# An antibody Fv against a putative Se/S carrier protein-like domain

The target is a putative Se/S carrier protein-like domain-containing protein from Bacillota.

Target sequence: MELYIITFKHGSYAVAAYNKLQGYGVRNIRASQTPFSIKGECDMCIKAYGQDTLDIVLDECKGRYPVSNVYQEVNENSRTYYRLLS

Starting Fv, with heavy (HC) and light (LC) chains each numbered sequentially: VH: QVQLQESGPGLVKPSETLSLTCTVSGYSISSSSYWGWIRQPPGKGLEWIGSISISIIIPYNPSLKTRVTISVDTSKNQFSLKLSSVTAADTAVYYCARIKKVYYPNSIFPSYALDIWGQGTMVTVSS VL: QSALTQPPSASGSPGQSVTISCTGTSSDFGDDGDVSWYQQHPGKAPKLMIYEVSKRPSGVPDRFSGSKSGNTASLTVSGLQAEDEADYYCSSKPRLLIWVFGGGTKLTVL

Every structure and effect described here comes from computational prediction, and none from measurement.

## The acidic helix and its flanks

The first variant combines HC S30N, Y34L and Y104N. HC Ser30 has no stable contact, HC Tyr34 hydrogen-bonds to target Asp52, and HC Tyr104 bonds to and lies against target Lys62. Predicted binding falls below that of the starting design. None of the replacements engages the target, probably because leucine cannot donate the bond and asparagine is too short.

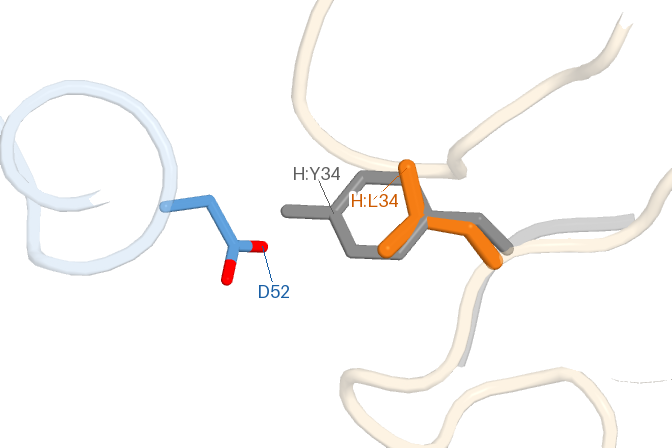
HC Y34L beside target Asp52, with the old side chain gray, the new one orange and the target blue. The close-ups each come from a single predicted structure, whose polar contacts are dashed; the text goes by what most predictions agree on, which may be fewer bonds.

HC F109Y is tested with LC P94Q and L96G. HC Phe109 in CDR-H3 rests on target Leu58, Lys62 and Val67, the LC Pro94 backbone bonds to target Arg64, and LC Leu96 covers target Tyr24. Incorporating these mutations is predicted to reduce affinity sharply. The Val67, Arg64 and Tyr24 contacts go, and a new backbone bond from the glycine to target Asp59 apparently cannot compensate.

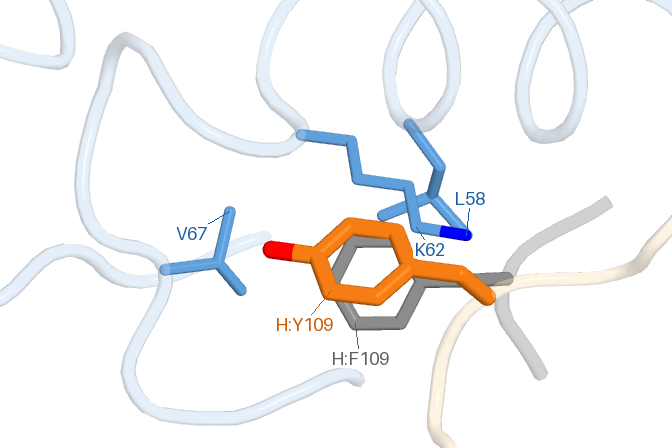
HC F109Y with target Leu58, Lys62 and Val67.

The same LC L96G next accompanies LC P94T and HC P110K, which replaces a proline lying against target Asp55, Leu58 and Asp59. With these mutations, modelled affinity drops steeply. The lysine finds no acidic partner and only grazes target Lys62, while both new LC residues lose contact. Lost packing is a plausible cause, but cannot be assigned to one position.

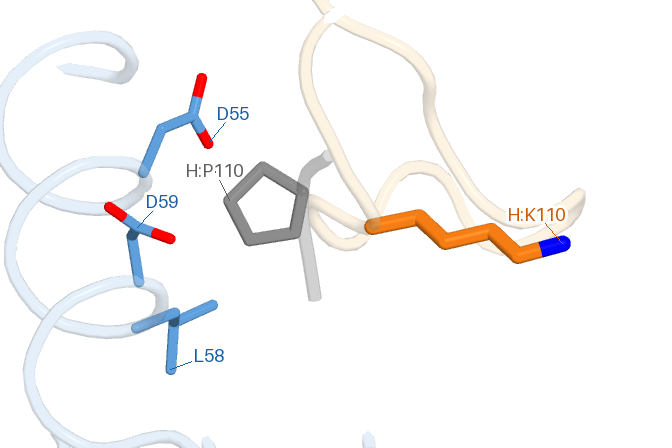
HC P110K with target Asp55, Leu58 and Asp59.

HC Y34R alone replaces the CDR-H1 tyrosine that bonds to target Asp52. The calculations indicate that it strongly disfavors complex formation. Arginine forms a salt bridge with Asp52, but HC Lys101 loses its own, and HC Tyr103 lifts off target Asp55. The added cation may compete for an aspartate that already has a partner.

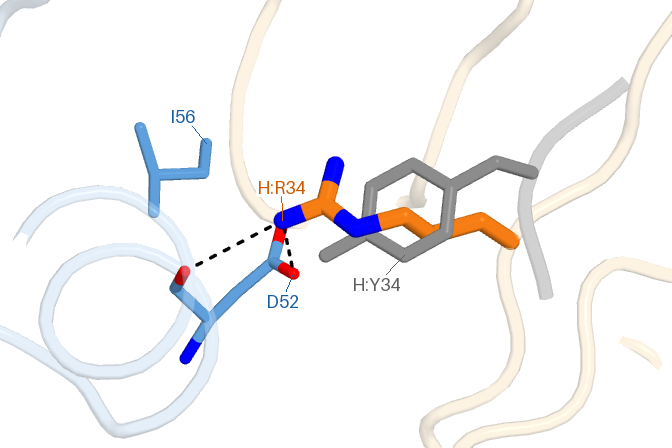
HC Y34R with target Asp52 and Ile56.

## CDR-L3 and target Tyr24

LC R95E reverses the charge of a residue resting against target Tyr24. The predicted outcome is a gain in binding, and this variant becomes the current lead. Glutamate keeps the Tyr24 packing, so contacts alone do not explain the gain. A negative charge may be better suited to a neighborhood that includes target Arg64.

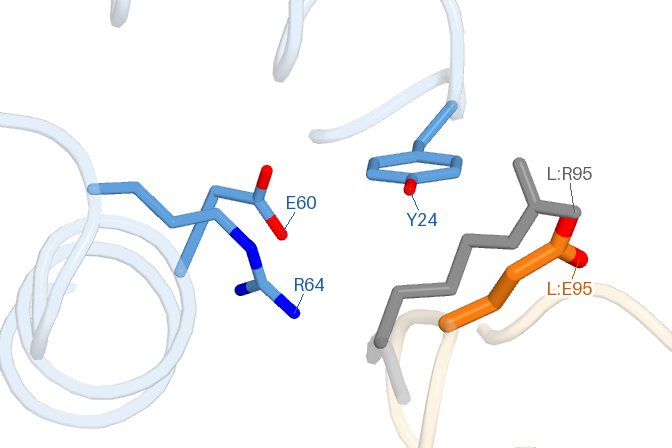
LC R95E with target Tyr24, Glu60 and Arg64.

## The heavy-chain loops along the helix

HC Y112M removes a CDR-H3 ring that packs against target Asp59. For predicted binding, it is highly detrimental. Methionine touches target Asp55 as well as Asp59, but HC Tyr104 leaves target Lys62 and HC Tyr34 shifts its bond to the Asp52 backbone. The ring may help position the surrounding loops in a way that a flexible chain cannot.

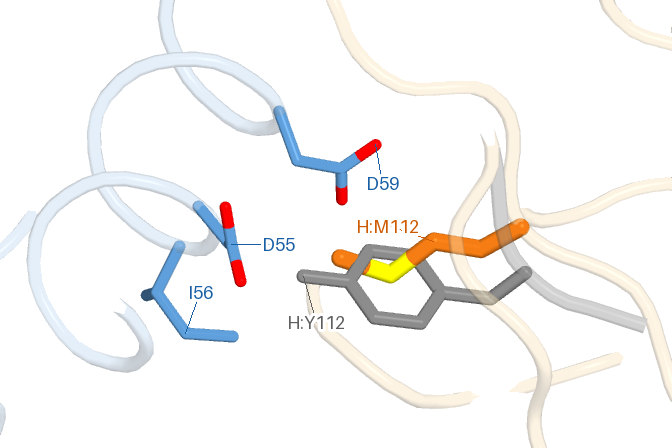
HC Y112M with target Asp55, Ile56 and Asp59.

Another variant joins HC P59Y and Y103I to LC L96S. HC Pro59 skims target Tyr24, HC Tyr103 bonds to target Gln51 and Asp55, and LC Leu96 packs on target Tyr24 and Ile56. The model places it far below the current lead. The isoleucine makes no stable contact, the serine moves to target Glu60, and the new tyrosine only brushes target Ile56. HC Tyr34 and Lys101 also release Asp52, suggesting a broadly disturbed fit.

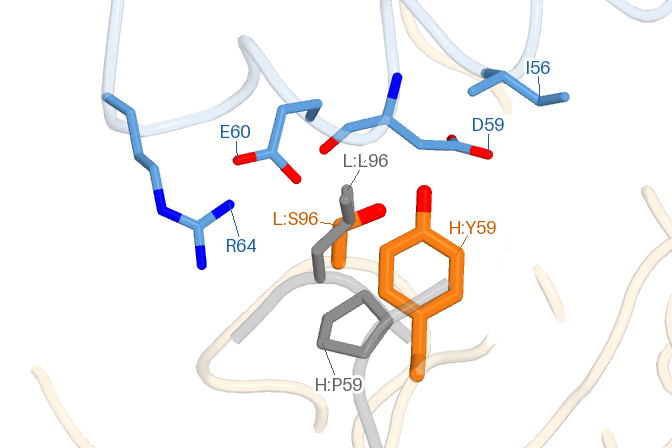
LC L96S and HC P59Y near target Ile56, Asp59, Glu60 and Arg64, with the old binder superposed on the new pose.

HC Y103H, F109Y and Y112F retain rings at positions that meet, respectively, target Gln51 and Asp55, the patch around Leu58, and Asp59. Incorporating them is expected to reduce affinity. HC Phe112 keeps its packing, but the histidine disengages and HC Tyr109 again misses Val67. Aromatic character alone seems insufficient, perhaps because reach and hydroxyl placement also matter.

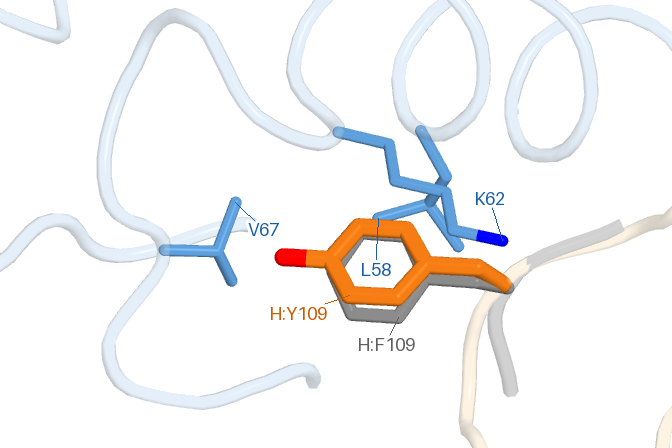
HC F109Y with target Leu58, Lys62 and Val67.

HC I56R and F109L are combined with LC D32N. HC Ile56 packs against target Ile56, HC Phe109 spans Leu58, Lys62 and Val67, and LC Asp32 grazes Lys62. With this set, computed affinity decreases greatly. The asparagine settles against Lys62, but the arginine hardly reaches target Ile56 and the leucine retains only Leu58. Poorer nonpolar coverage is the likely cost.

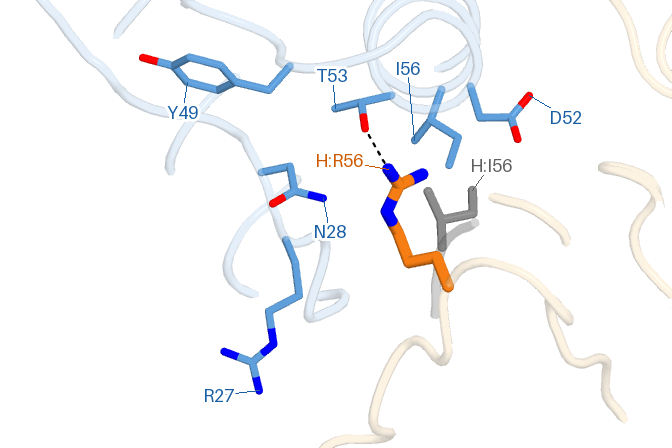
HC I56R with target Arg27, Asn28, Tyr49, Asp52, Thr53 and Ile56.

## CDR-H2 and the loop around target Arg27

HC I57F and P59L enter with LC P94Q. Beforehand, HC Ile57 rests on target Arg27, HC Pro59 skims Tyr24, and the LC Pro94 backbone bonds to Arg64. The calculations indicate that the combination favors complex formation, and it is carried forward as the current lead.

The phenylalanine now packs on target Ile56 and the leucine on Tyr24, while the glutamine only brushes Arg64. HC Ile54 and Ser55 gain backbone bonds to Arg27, and HC Ser32 takes over from HC Ser55 at Asp52. A better-seated CDR-H2 is a reasonable explanation, although no mutation is isolated.

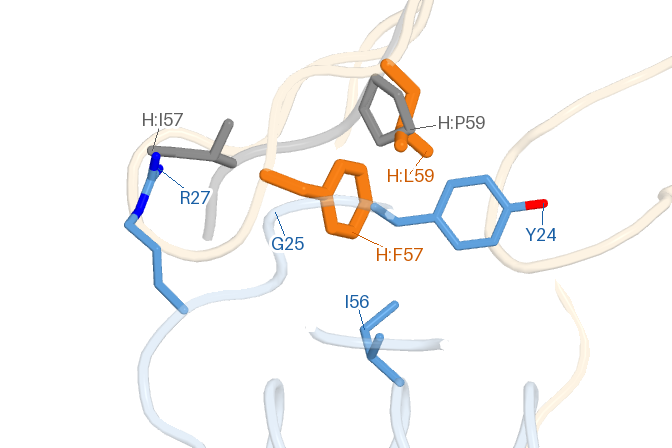
HC I57F and P59L with target Tyr24, Gly25, Arg27 and Ile56.

## CDR-H3 from target Asp55 to the C-terminus

HC P110H replaces a proline that now packs only against target Asp55. The predicted outcome is no real change in binding, and the current lead is kept. Histidine lightly touches Asp55 and Asp59; HC Tyr103 loses Asp55, while HC Tyr34 gains packing on target Ile56. These shifts may offset each other, and proline appears dispensable here.

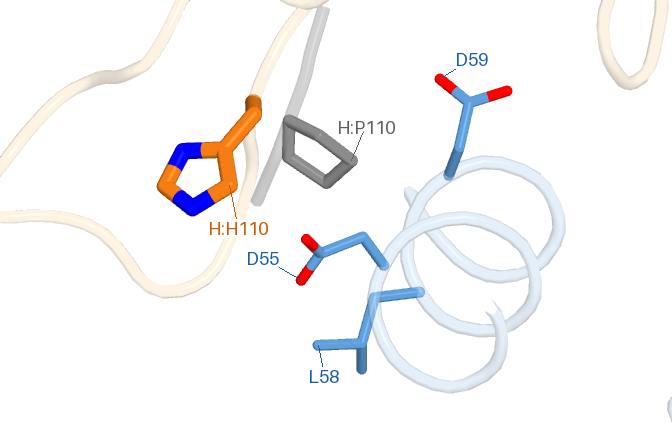
HC P110H with target Asp55, Leu58 and Asp59.

HC L59F, Y104W and I108P alter, in turn, the packing on target Tyr24, the hydrogen bond to Lys62, and the packing on Leu58 and the terminal Ser86. For modelled binding, the set is strongly detrimental. The phenylalanine moves to target Ile56, the tryptophan touches Lys62 without bonding, and the proline misses Leu58. HC Ile54 and Ser55 also lose Arg27, so the damage probably spans both loops.

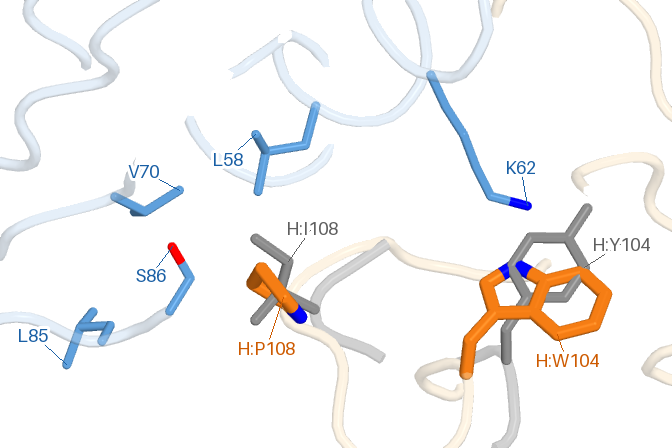
HC I108P and Y104W with target Leu58, Lys62, Val70, Leu85 and Ser86.

## The surface around target Tyr24 and Ile56

HC I56F, I58V and L59A all lie in CDR-H2. HC Ile56 packs on target Asp52 and Ile56 and shares a backbone bond with Arg27, while HC Ile58 skims Tyr24 and HC Leu59 packs against it. Predicted binding regresses far from the current lead. None of the replacements holds a contact and the backbone bonds to Arg27 disappear, as though the loop no longer fits.

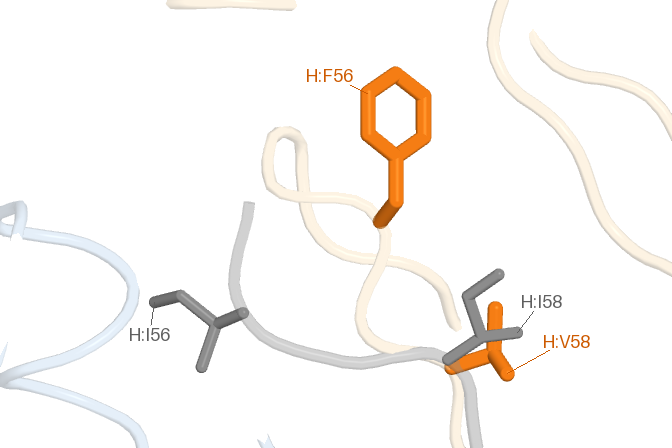
HC I56F and I58V, with the old binder superposed on the new pose and no target residue close enough to draw.

LC L96Y enlarges a residue that packs on target Tyr24 and Glu60. Incorporating it is predicted to reduce affinity substantially. Tyrosine reaches target Lys20 and forms backbone hydrogen bonds with Tyr24 and Glu60, but LC Glu95 loses its hold on Tyr24 and HC Ser32 releases Asp52. The ring may win its contacts by displacing the binder from a better arrangement.

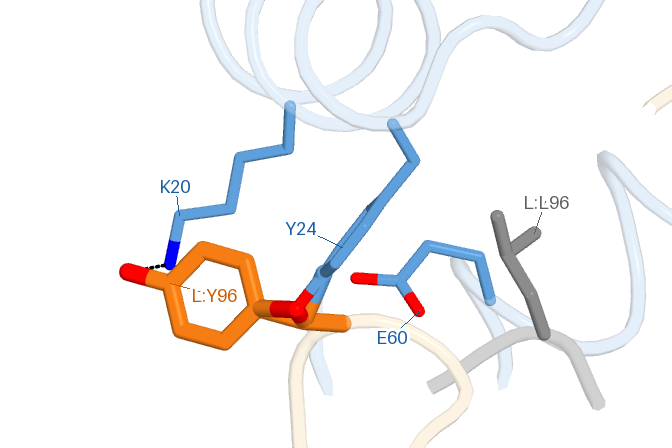
LC L96Y with target Lys20, Tyr24 and Glu60, with the old binder superposed on the new pose.

HC I56W and Y103H are paired with LC I98L. HC Ile56 meets target Arg27, Asp52 and Ile56, HC Tyr103 bonds to Asp55, and LC Ile98 rests on Tyr24. With these mutations, expected affinity falls markedly. Each new residue loses contact, and the CDR-H2 backbone detaches from target Arg27 and Asn28. As with arginine and phenylalanine, bulk at HC position 56 may contribute.

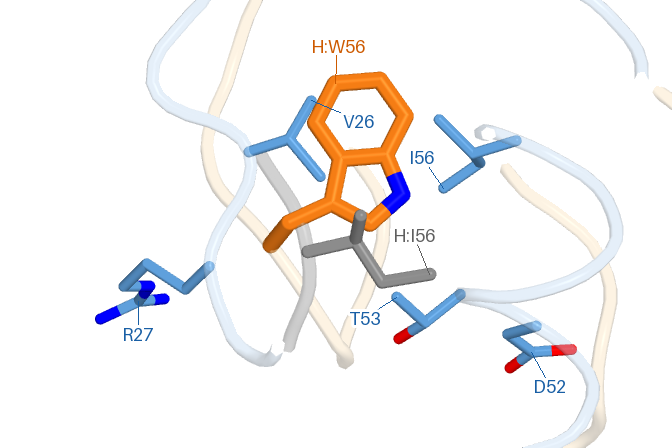
HC I56W with target Val26, Arg27, Asp52, Thr53 and Ile56.

HC F57W enlarges the ring lying on target Ile56. The calculations indicate that it disfavors complex formation. Tryptophan keeps that contact and adds target Val26, but HC Ile54 and Ser55 lose backbone bonds to Arg27 and Asn28, respectively. The larger ring probably nudges its own loop out of position.

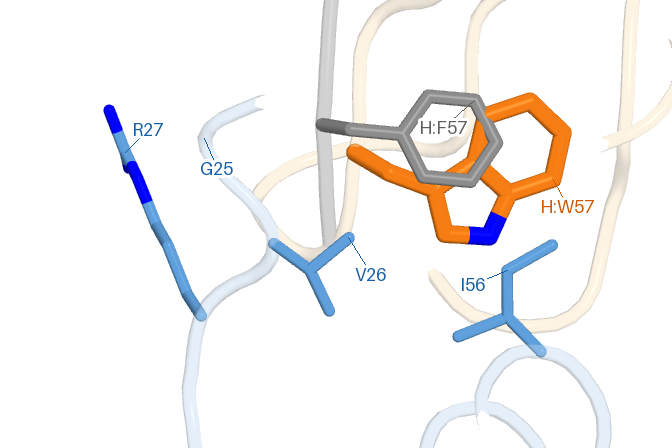
HC F57W with target Gly25, Val26, Arg27 and Ile56.

HC F57G removes the same side chain from target Ile56 altogether. The predicted outcome is a large loss of binding. Glycine only grazes Arg27, HC Ser55 returns from Arg27 to Asp52, and HC Tyr112 leaves target Ile56. Together with the tryptophan result, this suggests that a phenyl ring fills the space without crowding it.

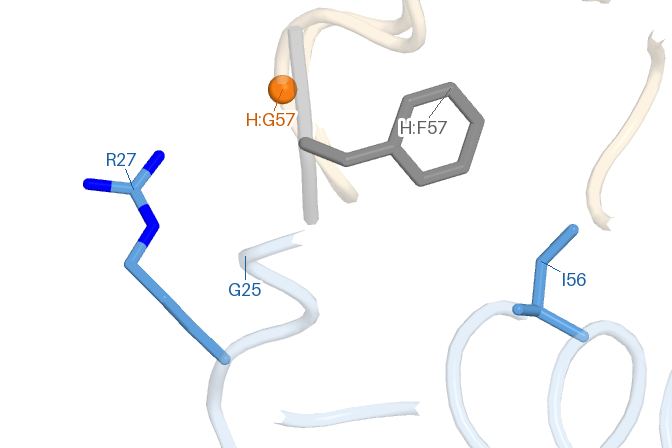
HC F57G with target Gly25, Arg27 and Ile56.

## What the target wants from a binder

The best design carries HC I57F and P59L with LC P94Q and R95E. Its interface is confidently modelled, and its predicted binding is far better than that of the starting design.

Final sequence: VH: QVQLQESGPGLVKPSETLSLTCTVSGYSISSSSYWGWIRQPPGKGLEWIGSISISIFILYNPSLKTRVTISVDTSKNQFSLKLSSVTAADTAVYYCARIKKVYYPNSIFPSYALDIWGQGTMVTVSS VL: QSALTQPPSASGSPGQSVTISCTGTSSDFGDDGDVSWYQQHPGKAPKLMIYEVSKRPSGVPDRFSGSKSGNTASLTVSGLQAEDEADYYCSSKQELLIWVFGGGTKLTVL

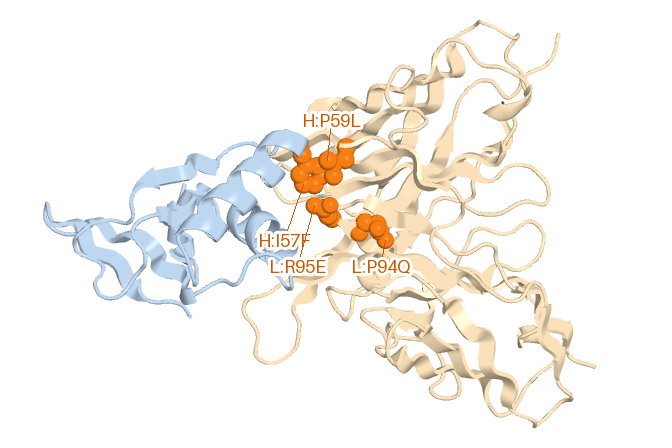
The final complex, with the target pale blue, the binder pale orange and side chains that differ from the start shown as orange spheres.

Along the target's acidic helix, the predictions favor hydroxyl donors and well-placed lysines. HC Ser32 and Tyr34 bond to Asp52, HC Tyr103 bonds to Asp55, HC Lys101 bridges these aspartates, and LC Lys93 pairs with Asp59. HC Tyr104 bonds to target Lys62 just beyond the helix. Near the target's basic residues, acids are favored: in the final model LC Glu95 pairs with Lys20 and LC Asp31 with Arg64.

On the nonpolar surfaces, the predictions favor closely sized side chains. HC Ile56, Phe57 and Tyr112 cover target Ile56, and HC Ile108 and Phe109 cover Leu58. HC Leu59 joins LC Leu96 and Ile98 around Tyr24. The CDR-H2 packing appears to support backbone bonds to target Arg27 and Asn28. HC position 110 accepts either proline or histidine.

Single mutations argue against arginine at HC 34, methionine at HC 112, tryptophan or glycine at HC 57, and tyrosine at LC 96. The cases against enlarging HC Ile56 or replacing HC Tyr103, Tyr104 or Phe109 are less certain, because they rest on combined mutations. Overall, the predictions favor preserving the existing network over adding a contact that displaces its neighbors.